# Redesigning a nanobody against UPF0235 protein DMG25_06160

The target is UPF0235 protein DMG25_06160, from Acidobacteriota: MARLPETSFHIDGNSVSFWVQVKPRSSRQGLELASPGELYLRIHAAPTEGQANEACVQFLARHLRLPQNSVSILAGSRSRRKLIRVTGRSARETVERLQTLVALGTEKESPESKAGRKRSRERGRLTTDN

The starting nanobody, numbered sequentially along its chain, is: QVQLQESGGGLVQAGGSLRVSCAASGRTEDLPATAWFRQAPGKEREFLAAMFRTGFTFYGDSVRGRFTISRDYAKNSVDLQLDGLRPEDTAVYYCAASDKPRDIEDFDYQDYWGQGTQVTVSS

Computed backbone of the complex, before any changes:
Amino acid sequence: MARLPETSFHIDGNSVSFWVQVKPRSSRQGLELASPGELYLRIHAAPTEGQANEACVQFLARHLRLPQNSVSILAGSRSRRKLIRVTGRSARETVERLQTLVALGTEKESPESKAGRKRSRERGRLTTDN
Amino acid sequence: QVQLQESGGGLVQAGGSLRVSCAASGRTEDLPATAWFRQAPGKEREFLAAMFRTGFTFYGDSVRGRFTISRDYAKNSVDLQLDGLRPEDTAVYYCAASDKPRDIEDFDYQDYWGQGTQVTVSS
Repeated sequence: MARLPETSFHIDGNSVSFWVQVKPRSSRQGLELASPGELYLRIHAAPTEGQANEACVQFLARHLRLPQNSVSILAGSRSRRKLIRVTGRSARETVERLQTLVALGTEKESPESKAGRKRSRERGRLTTDN
Repeated sequence: QVQLQESGGGLVQAGGSLRVSCAASGRTEDLPATAWFRQAPGKEREFLAAMFRTGFTFYGDSVRGRFTISRDYAKNSVDLQLDGLRPEDTAVYYCAASDKPRDIEDFDYQDYWGQGTQVTVSS
């Protein structure tokens, strides 16, 4: 399973910080390990500063099951390389959830969900009646 | 109450180097984030570099490769080494810090400011 190396994030109390390279205008959204220590955050949103930043915060908060105010951009608001801070109940739990999200996003592409839905829809038309 | 004090400014010839230091008082632990800015006459305050308590650093585009931020544990300061100085680097250099850092390059999100130290680079 793809995993973010422990040296890629830092813990300060209940907060976990890590770098992402934002990939806007992606067909799928997800957290993808591109190489050891290099994490892509794919988002649908346009590359404009406000839209990209909001999309990053919303994606991470939703998939880590945290309030949006638990996720912030510490640096790089005007850059595709952003330093993210996530504050949860415990840093360990947050890291575990991040690793799960990385594993899913690395194995799985946004088209996989759409491809699965397309296949299901196509197969449903063919198989449901037959 | 946190107070920040810059030191190390002065007059230097072009091509020279200076080291500016930011010491914090009124606090027993490292600040979560410390940043350096500068302001030249008639210009907006410009972000230079930041040091986070976690060890992360972040540099502004205009100074990447020339300036280096570091923590001096012996002096308990956050320092900015200014190399390859040019007359365009003439400015007041400010230390800033945050208790809950966010958007570190934006001067509006800093909680504390020092009084500044003048750096003047002559031709």

Every structure and every effect on binding described here comes from computation, not experiment.

## Round 1

Problem: Is binding impaired by the binder substitutions R53Y in CDR2 and D103H in CDR3?

Solution: Yes, predicted binding is impaired. Binder R53 forms a salt bridge with target D12, while binder D103 hydrogen-bonds to target S77 and pairs its backbone with target I73 and L74. The variant cannot be placed reliably, so its contacts are unknown, though tyrosine lacks the charge a salt bridge needs. The starting design remains the incumbent.

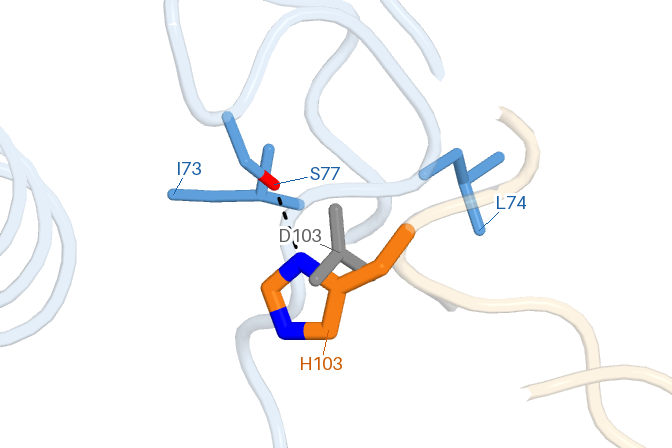
D103H beside target I73, L74 and S77, with the old side chain gray, the new one orange and target residues blue. Here and below, any dashes link polar atoms that lie close in one sampled model; the text goes by what most predictions agree on, which may be fewer bonds.

## Round 2

Problem: What's the verdict on F56L in CDR2 with R102K in CDR3?

Solution: Favourable: predicted binding improves greatly, and both substitutions enter the incumbent. Binder F56 lies against target H10, S17, W19 and L83, whereas L56 keeps only H10 and L83. Binder residue 102 merely grazes target I73 and L74, as either arginine or lysine. A smaller aliphatic side chain may fit these strands more comfortably than a ring, but the contacts alone do not explain the gain or assign it to either substitution.

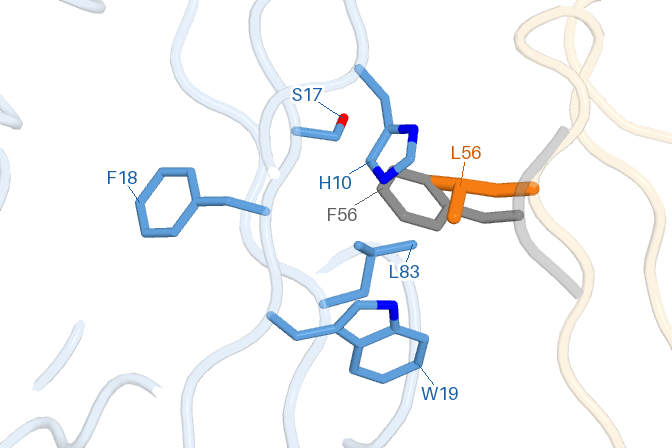
F56L with target H10, S17, W19 and L83.

## Round 3

Problem: What do L56T and the CDR3 substitution P101L do to binding?

Solution: They weaken predicted binding, so the incumbent stays. Binder T56 still meets target L83 but no longer reaches H10. Binder L101 retains proline's contact with target L74, yet rests against target R85 without the former backbone hydrogen bond. Reduced packing, the missing bond or a loop freed from proline's constraint could each contribute.

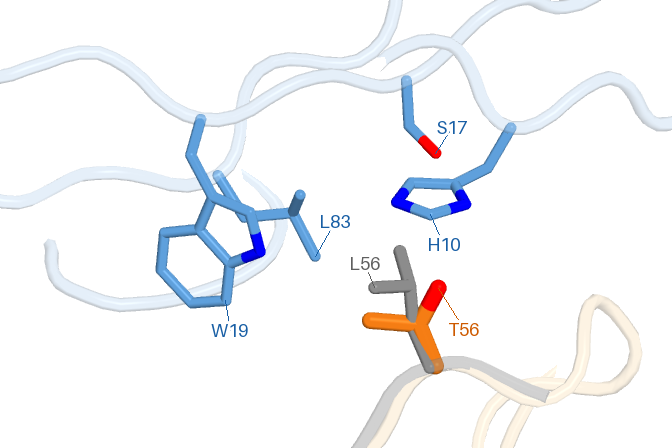
L56T with target H10, S17, W19 and L83.

## Round 4

Problem: Is binding impaired by T54K and L56H, both in CDR2?

Solution: Yes, modelled binding is severely impaired, and neither is kept. In the incumbent, T54 sits against target H10 and D12, and L56 against target H10 and L83. Lysine might seem a good partner for the acidic D12, but no dependable bound arrangement emerges. Its length may be awkward here, or polar histidine may be a poor replacement for leucine.

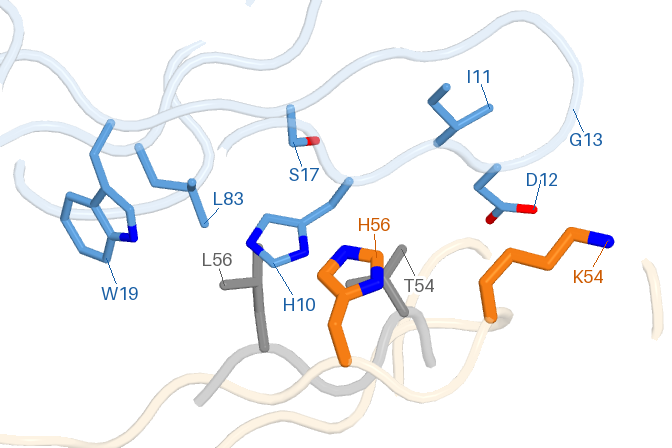
L56H and T54K among target residues including H10, D12, W19 and L83.

## Round 5

Problem: What's the verdict on P101W and E105N, both in CDR3?

Solution: Unfavourable, with much weaker computed binding, so the incumbent holds. Binder N105 behaves like the glutamate it replaces, touching target A75 and hydrogen-bonding to the backbone of target G76. Binder W101 lies against target L74 and R85, and trades the backbone hydrogen bond to R85 for one to target S72. As in round 3, losing proline and that bond accompanies a setback, although the charge removed by E105N may matter too.

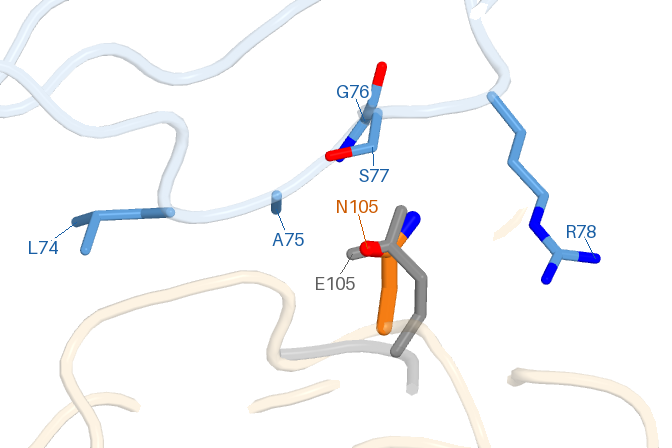
E105N beside the target stretch from L74 to R78.

## Round 6

Problem: What do the CDR2 substitutions R53N and F58L do to binding?

Solution: They sharply weaken predicted binding and are discarded. Binder R53 supplies the salt bridge to target D12, and binder F58 covers target W19 and A75. The variant's position on the target is uncertain. Short, neutral asparagine cannot reproduce the ion pair, while leucine at least stays hydrophobic, which casts suspicion on R53N without isolating it.

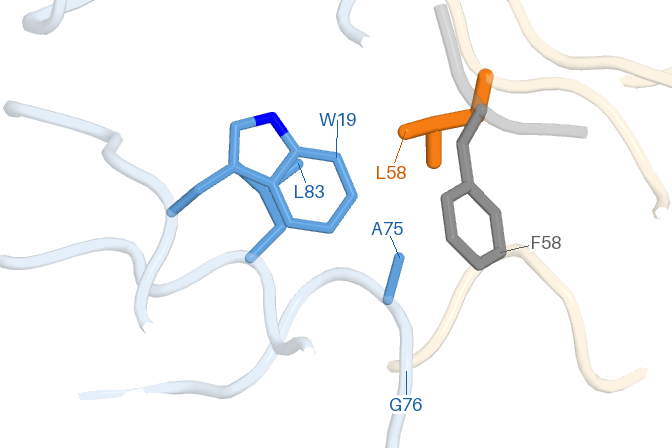
F58L with target W19, A75, G76 and L83.

## Round 7

Problem: Is binding impaired by the neighbouring substitutions R53T and T54V?

Solution: Yes, heavily so in the prediction, and the incumbent is unchanged. Binder T53 still reaches target D12, but through a hydrogen bond in place of the salt bridge. Binder V54 also touches D12 while losing threonine's contact with target H10. The result suggests that a neutral partner for D12 is insufficient, that the binder benefits from the hydroxyl of T54, or both.

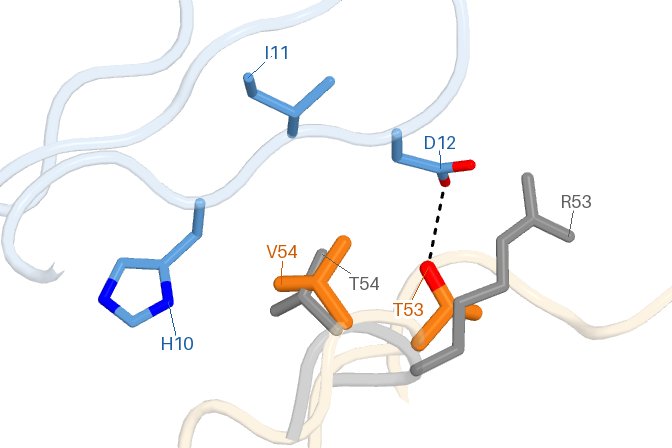
T54V and R53T beside target H10, I11 and D12.

## Round 8

Problem: What's the verdict on F52L with R53I in CDR2?

Solution: Unfavourable, with far weaker binding expected, so both are dropped. Binder F52 rests on target L74 and L83, a hydrophobic patch on the strands. The model offers no trustworthy placement for the variant. Leucine may cover that patch less fully, and isoleucine offers target D12 neither a positive charge nor a side-chain hydrogen bond.

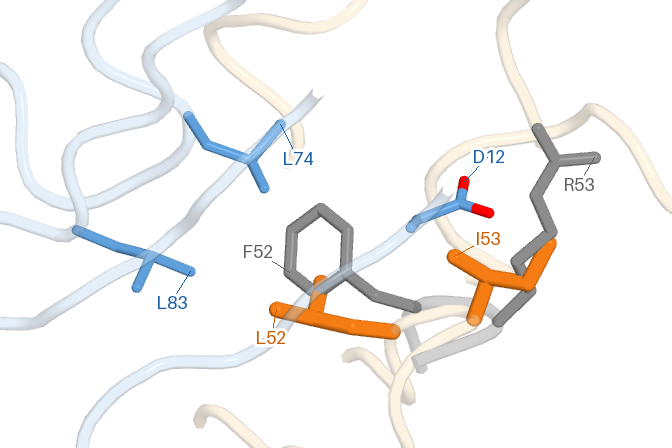
F52L and R53I with target D12, L74 and L83.

## Round 9

Problem: What do L56E and P101K do to binding?

Solution: They greatly weaken modelled binding, and the incumbent stands. Binder L56 ordinarily meets target H10 and L83, while binder P101 touches target L74 and makes a backbone hydrogen bond to target R85. The new contacts cannot be established. Both sites include a target leucine, so the cost of stripping water from charged side chains is a plausible explanation.

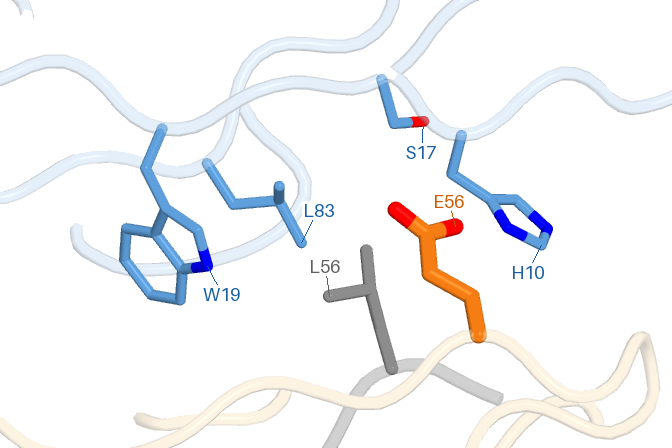
L56E with target H10, S17, W19 and L83.

## Round 10

Problem: Is binding impaired by T54K together with F58Q?

Solution: Yes, computed binding is badly impaired, and neither carries forward. The incumbent uses T54 against target H10 and D12, and F58 against target W19 and A75, but the variant has no convincing bound structure. Glutamine's polar amide probably suits that nonpolar surface poorly. T54K also appears in the unsuccessful round 4, so it may share the blame.

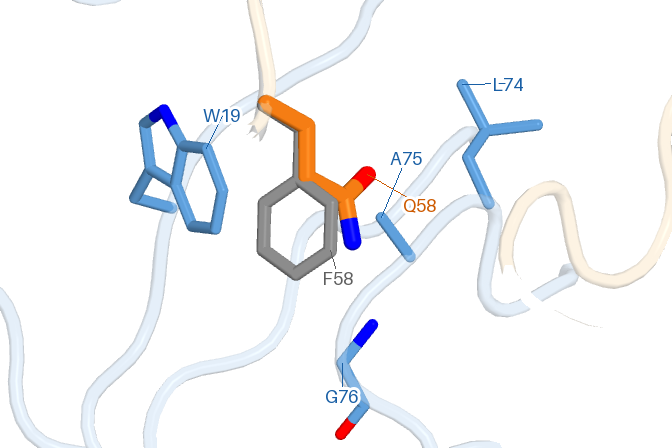
F58Q, with the variant laid onto the incumbent's pose, near target W19, L74, A75 and G76.

## Round 11

Problem: What's the verdict on F52Y with D103F?

Solution: Unfavourable: predicted binding is much weaker, and the incumbent remains. Binder Y52 keeps its packing against target L74 and L83 and adds a hydrogen bond to the L74 backbone. Binder F103 preserves the backbone pairing with target I73 and L74, exchanging the hydrogen bond to target S77 for packing against I73 and S77. These reasonable-looking contacts do not explain the loss, a reminder that a new hydrogen bond guarantees nothing.

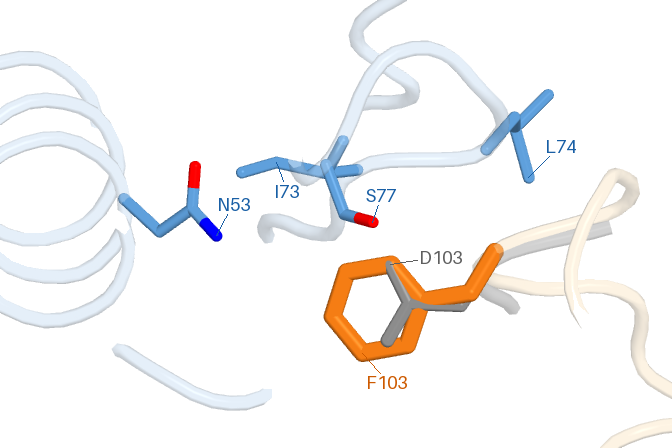
D103F with target N53, I73, L74 and S77.

## Round 12

Problem: What do R53Y and D103L do to binding?

Solution: They weaken predicted binding drastically and are set aside. Tyrosine cannot form binder R53's salt bridge to target D12, and leucine's side chain cannot copy binder D103's hydrogen bond to target S77. How the variant would sit is unresolved. Arginine's removal again accompanies a loss, which strengthens the inference that its charge matters.

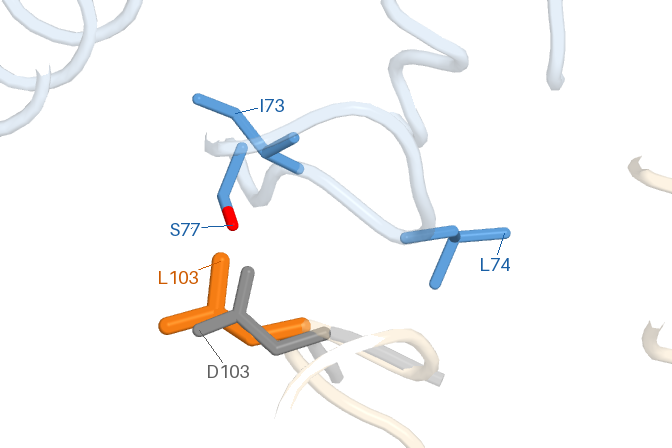
D103L beside target I73, L74 and S77.

## Round 13

Problem: Is binding impaired by L56I with D103Q?

Solution: Not at all; predicted binding is enhanced, and this variant becomes the incumbent. Binder I56 contacts target H10 and L83, as leucine does. Binder Q103 maintains the backbone pairing with target I73 and L74, and leans against target S77 without aspartate's hydrogen bond. That bond therefore looks dispensable. The gain may come from isoleucine's different branching, from a longer, uncharged side chain at 103, or from both.

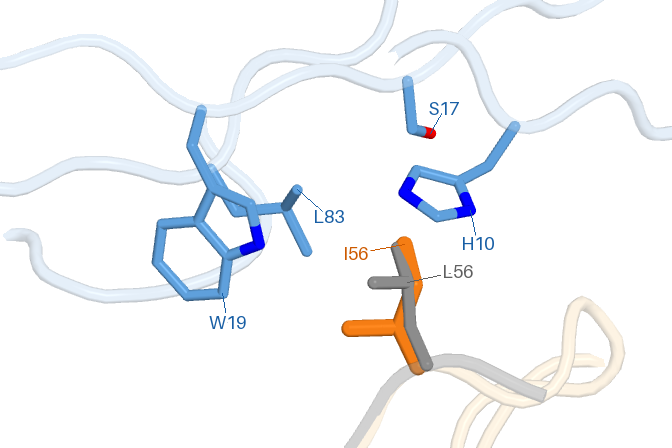
L56I with target H10, S17, W19 and L83.

## Round 14

Problem: What's the verdict on F58V with Q103Y?

Solution: Favourable: modelled binding improves, and both substitutions join the incumbent. Binder V58 still reaches target W19 and A75 despite its smaller size. Binder Y103 keeps the backbone pairing and the contact with target S77, and adds packing against target I73. Elsewhere, binder E105 loses a hydrogen bond to the S77 backbone.

Tyrosine's broader surface or valine's fit may outweigh that loss. Binder F103 makes similar contacts in round 11, hinting that F52Y is the trouble there, though the designs differ in other ways.

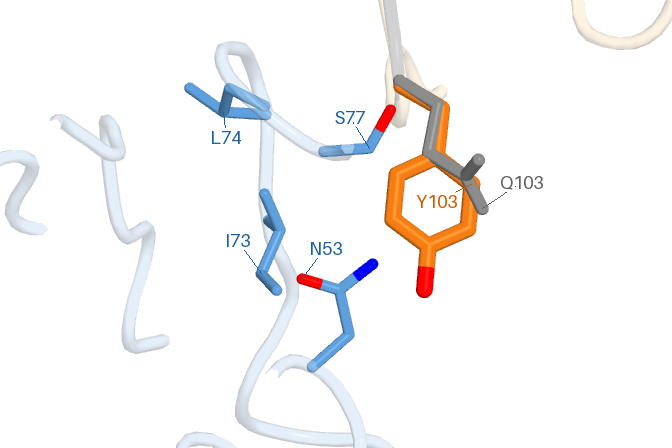
Q103Y with target N53, I73, L74 and S77.

## Round 15

Problem: What do V58D and Y103N do to binding?

Solution: They weaken computed binding severely, so the incumbent keeps V58 and Y103. No reliable complex is available for reading the new contacts. Aspartate would bring a charge to target W19 and A75, where valine supplies nonpolar packing, and asparagine would offer target I73 and S77 much less surface than tyrosine. Either could account for the decline.

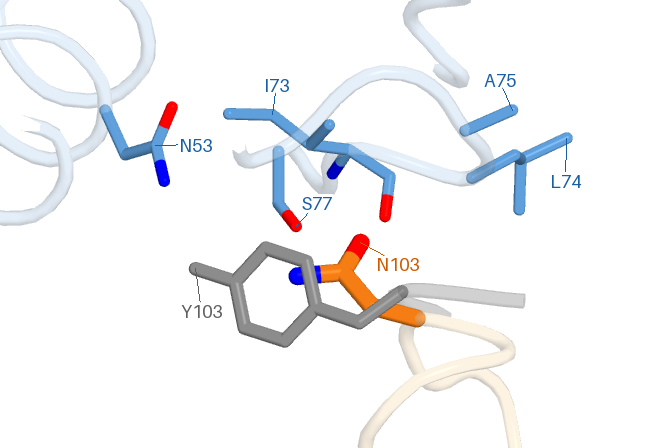
Y103N, with the variant laid onto the incumbent's pose, near target N53, I73, L74, A75 and S77.

## Round 16

Problem: Is binding impaired by Y103E and I104L in CDR3?

Solution: Yes, predicted binding is greatly impaired, and the pair is rejected. Both residues keep their backbone bonds to the target strand. Binder E103 hydrogen-bonds to target S77 but gives up tyrosine's packing, and binder L104 loses isoleucine's packing against target L74 and A75. Binder P101 also loses its backbone hydrogen bond to target R85. Backbone pairing apparently needs support from well-fitting side chains.

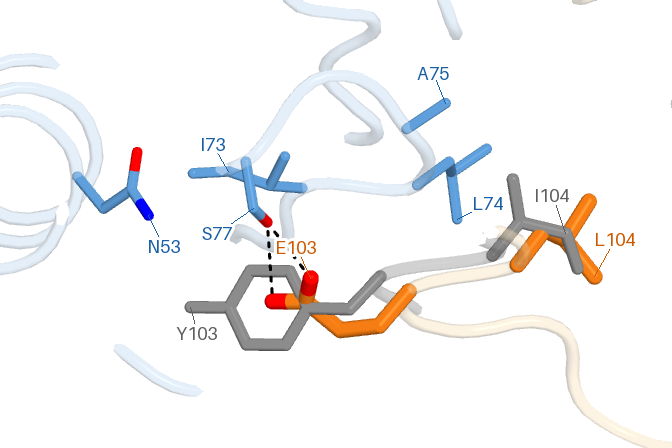
Y103E and I104L with target N53, I73, L74, A75 and S77.

## The final design and what the target wants

The best design is the incumbent from round 14, which carries F56I, F58V, R102K and D103Y relative to the start. It is predicted to bind far better than the starting nanobody, with a confidently modelled interface.

Its sequence is: QVQLQESGGGLVQAGGSLRVSCAASGRTEDLPATAWFRQAPGKEREFLAAMFRTGITVYGDSVRGRFTISRDYAKNSVDLQLDGLRPEDTAVYYCAASDKPKYIEDFDYQDYWGQGTQVTVSS

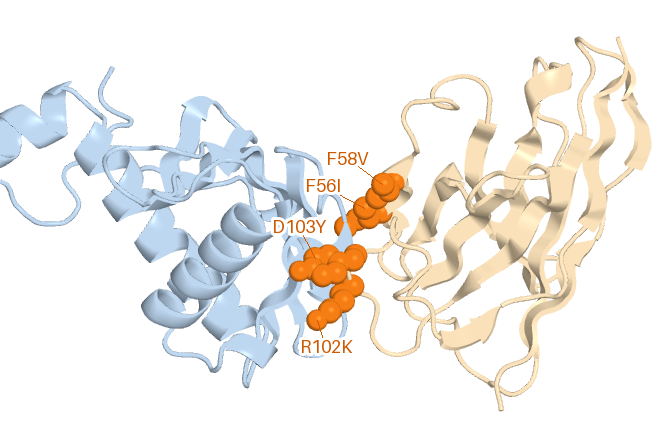
The whole final complex, with the target pale blue, the binder pale orange and the side chains that differ from the start as orange spheres.

Because every round pairs its substitutions, preferences at single positions are inferences. In the binder's CDR2, the predictions favour F52 on target L74 and L83, a positively charged R53 opposite target D12, and a small T54 beside target H10. They favour aliphatic side chains nearby: isoleucine or leucine at binder 56 against target H10 and L83, with the final I56 also reaching target W19, and valine at binder 58 against target W19 and A75.

In CDR3, they favour pairing the backbone of binder 103 and 104 with the target strand at I73 and L74, supported by tyrosine and isoleucine side chains respectively. Binder P101 holds the backbone bond to target R85. At the target's loop, binder E105 bonds to the G76 backbone and binder D106 forms a salt bridge with R78.

The predictions disfavour designs that replace binder R53 or P101, put polar or charged side chains at 56 or 58, or disturb F52, T54 or I104.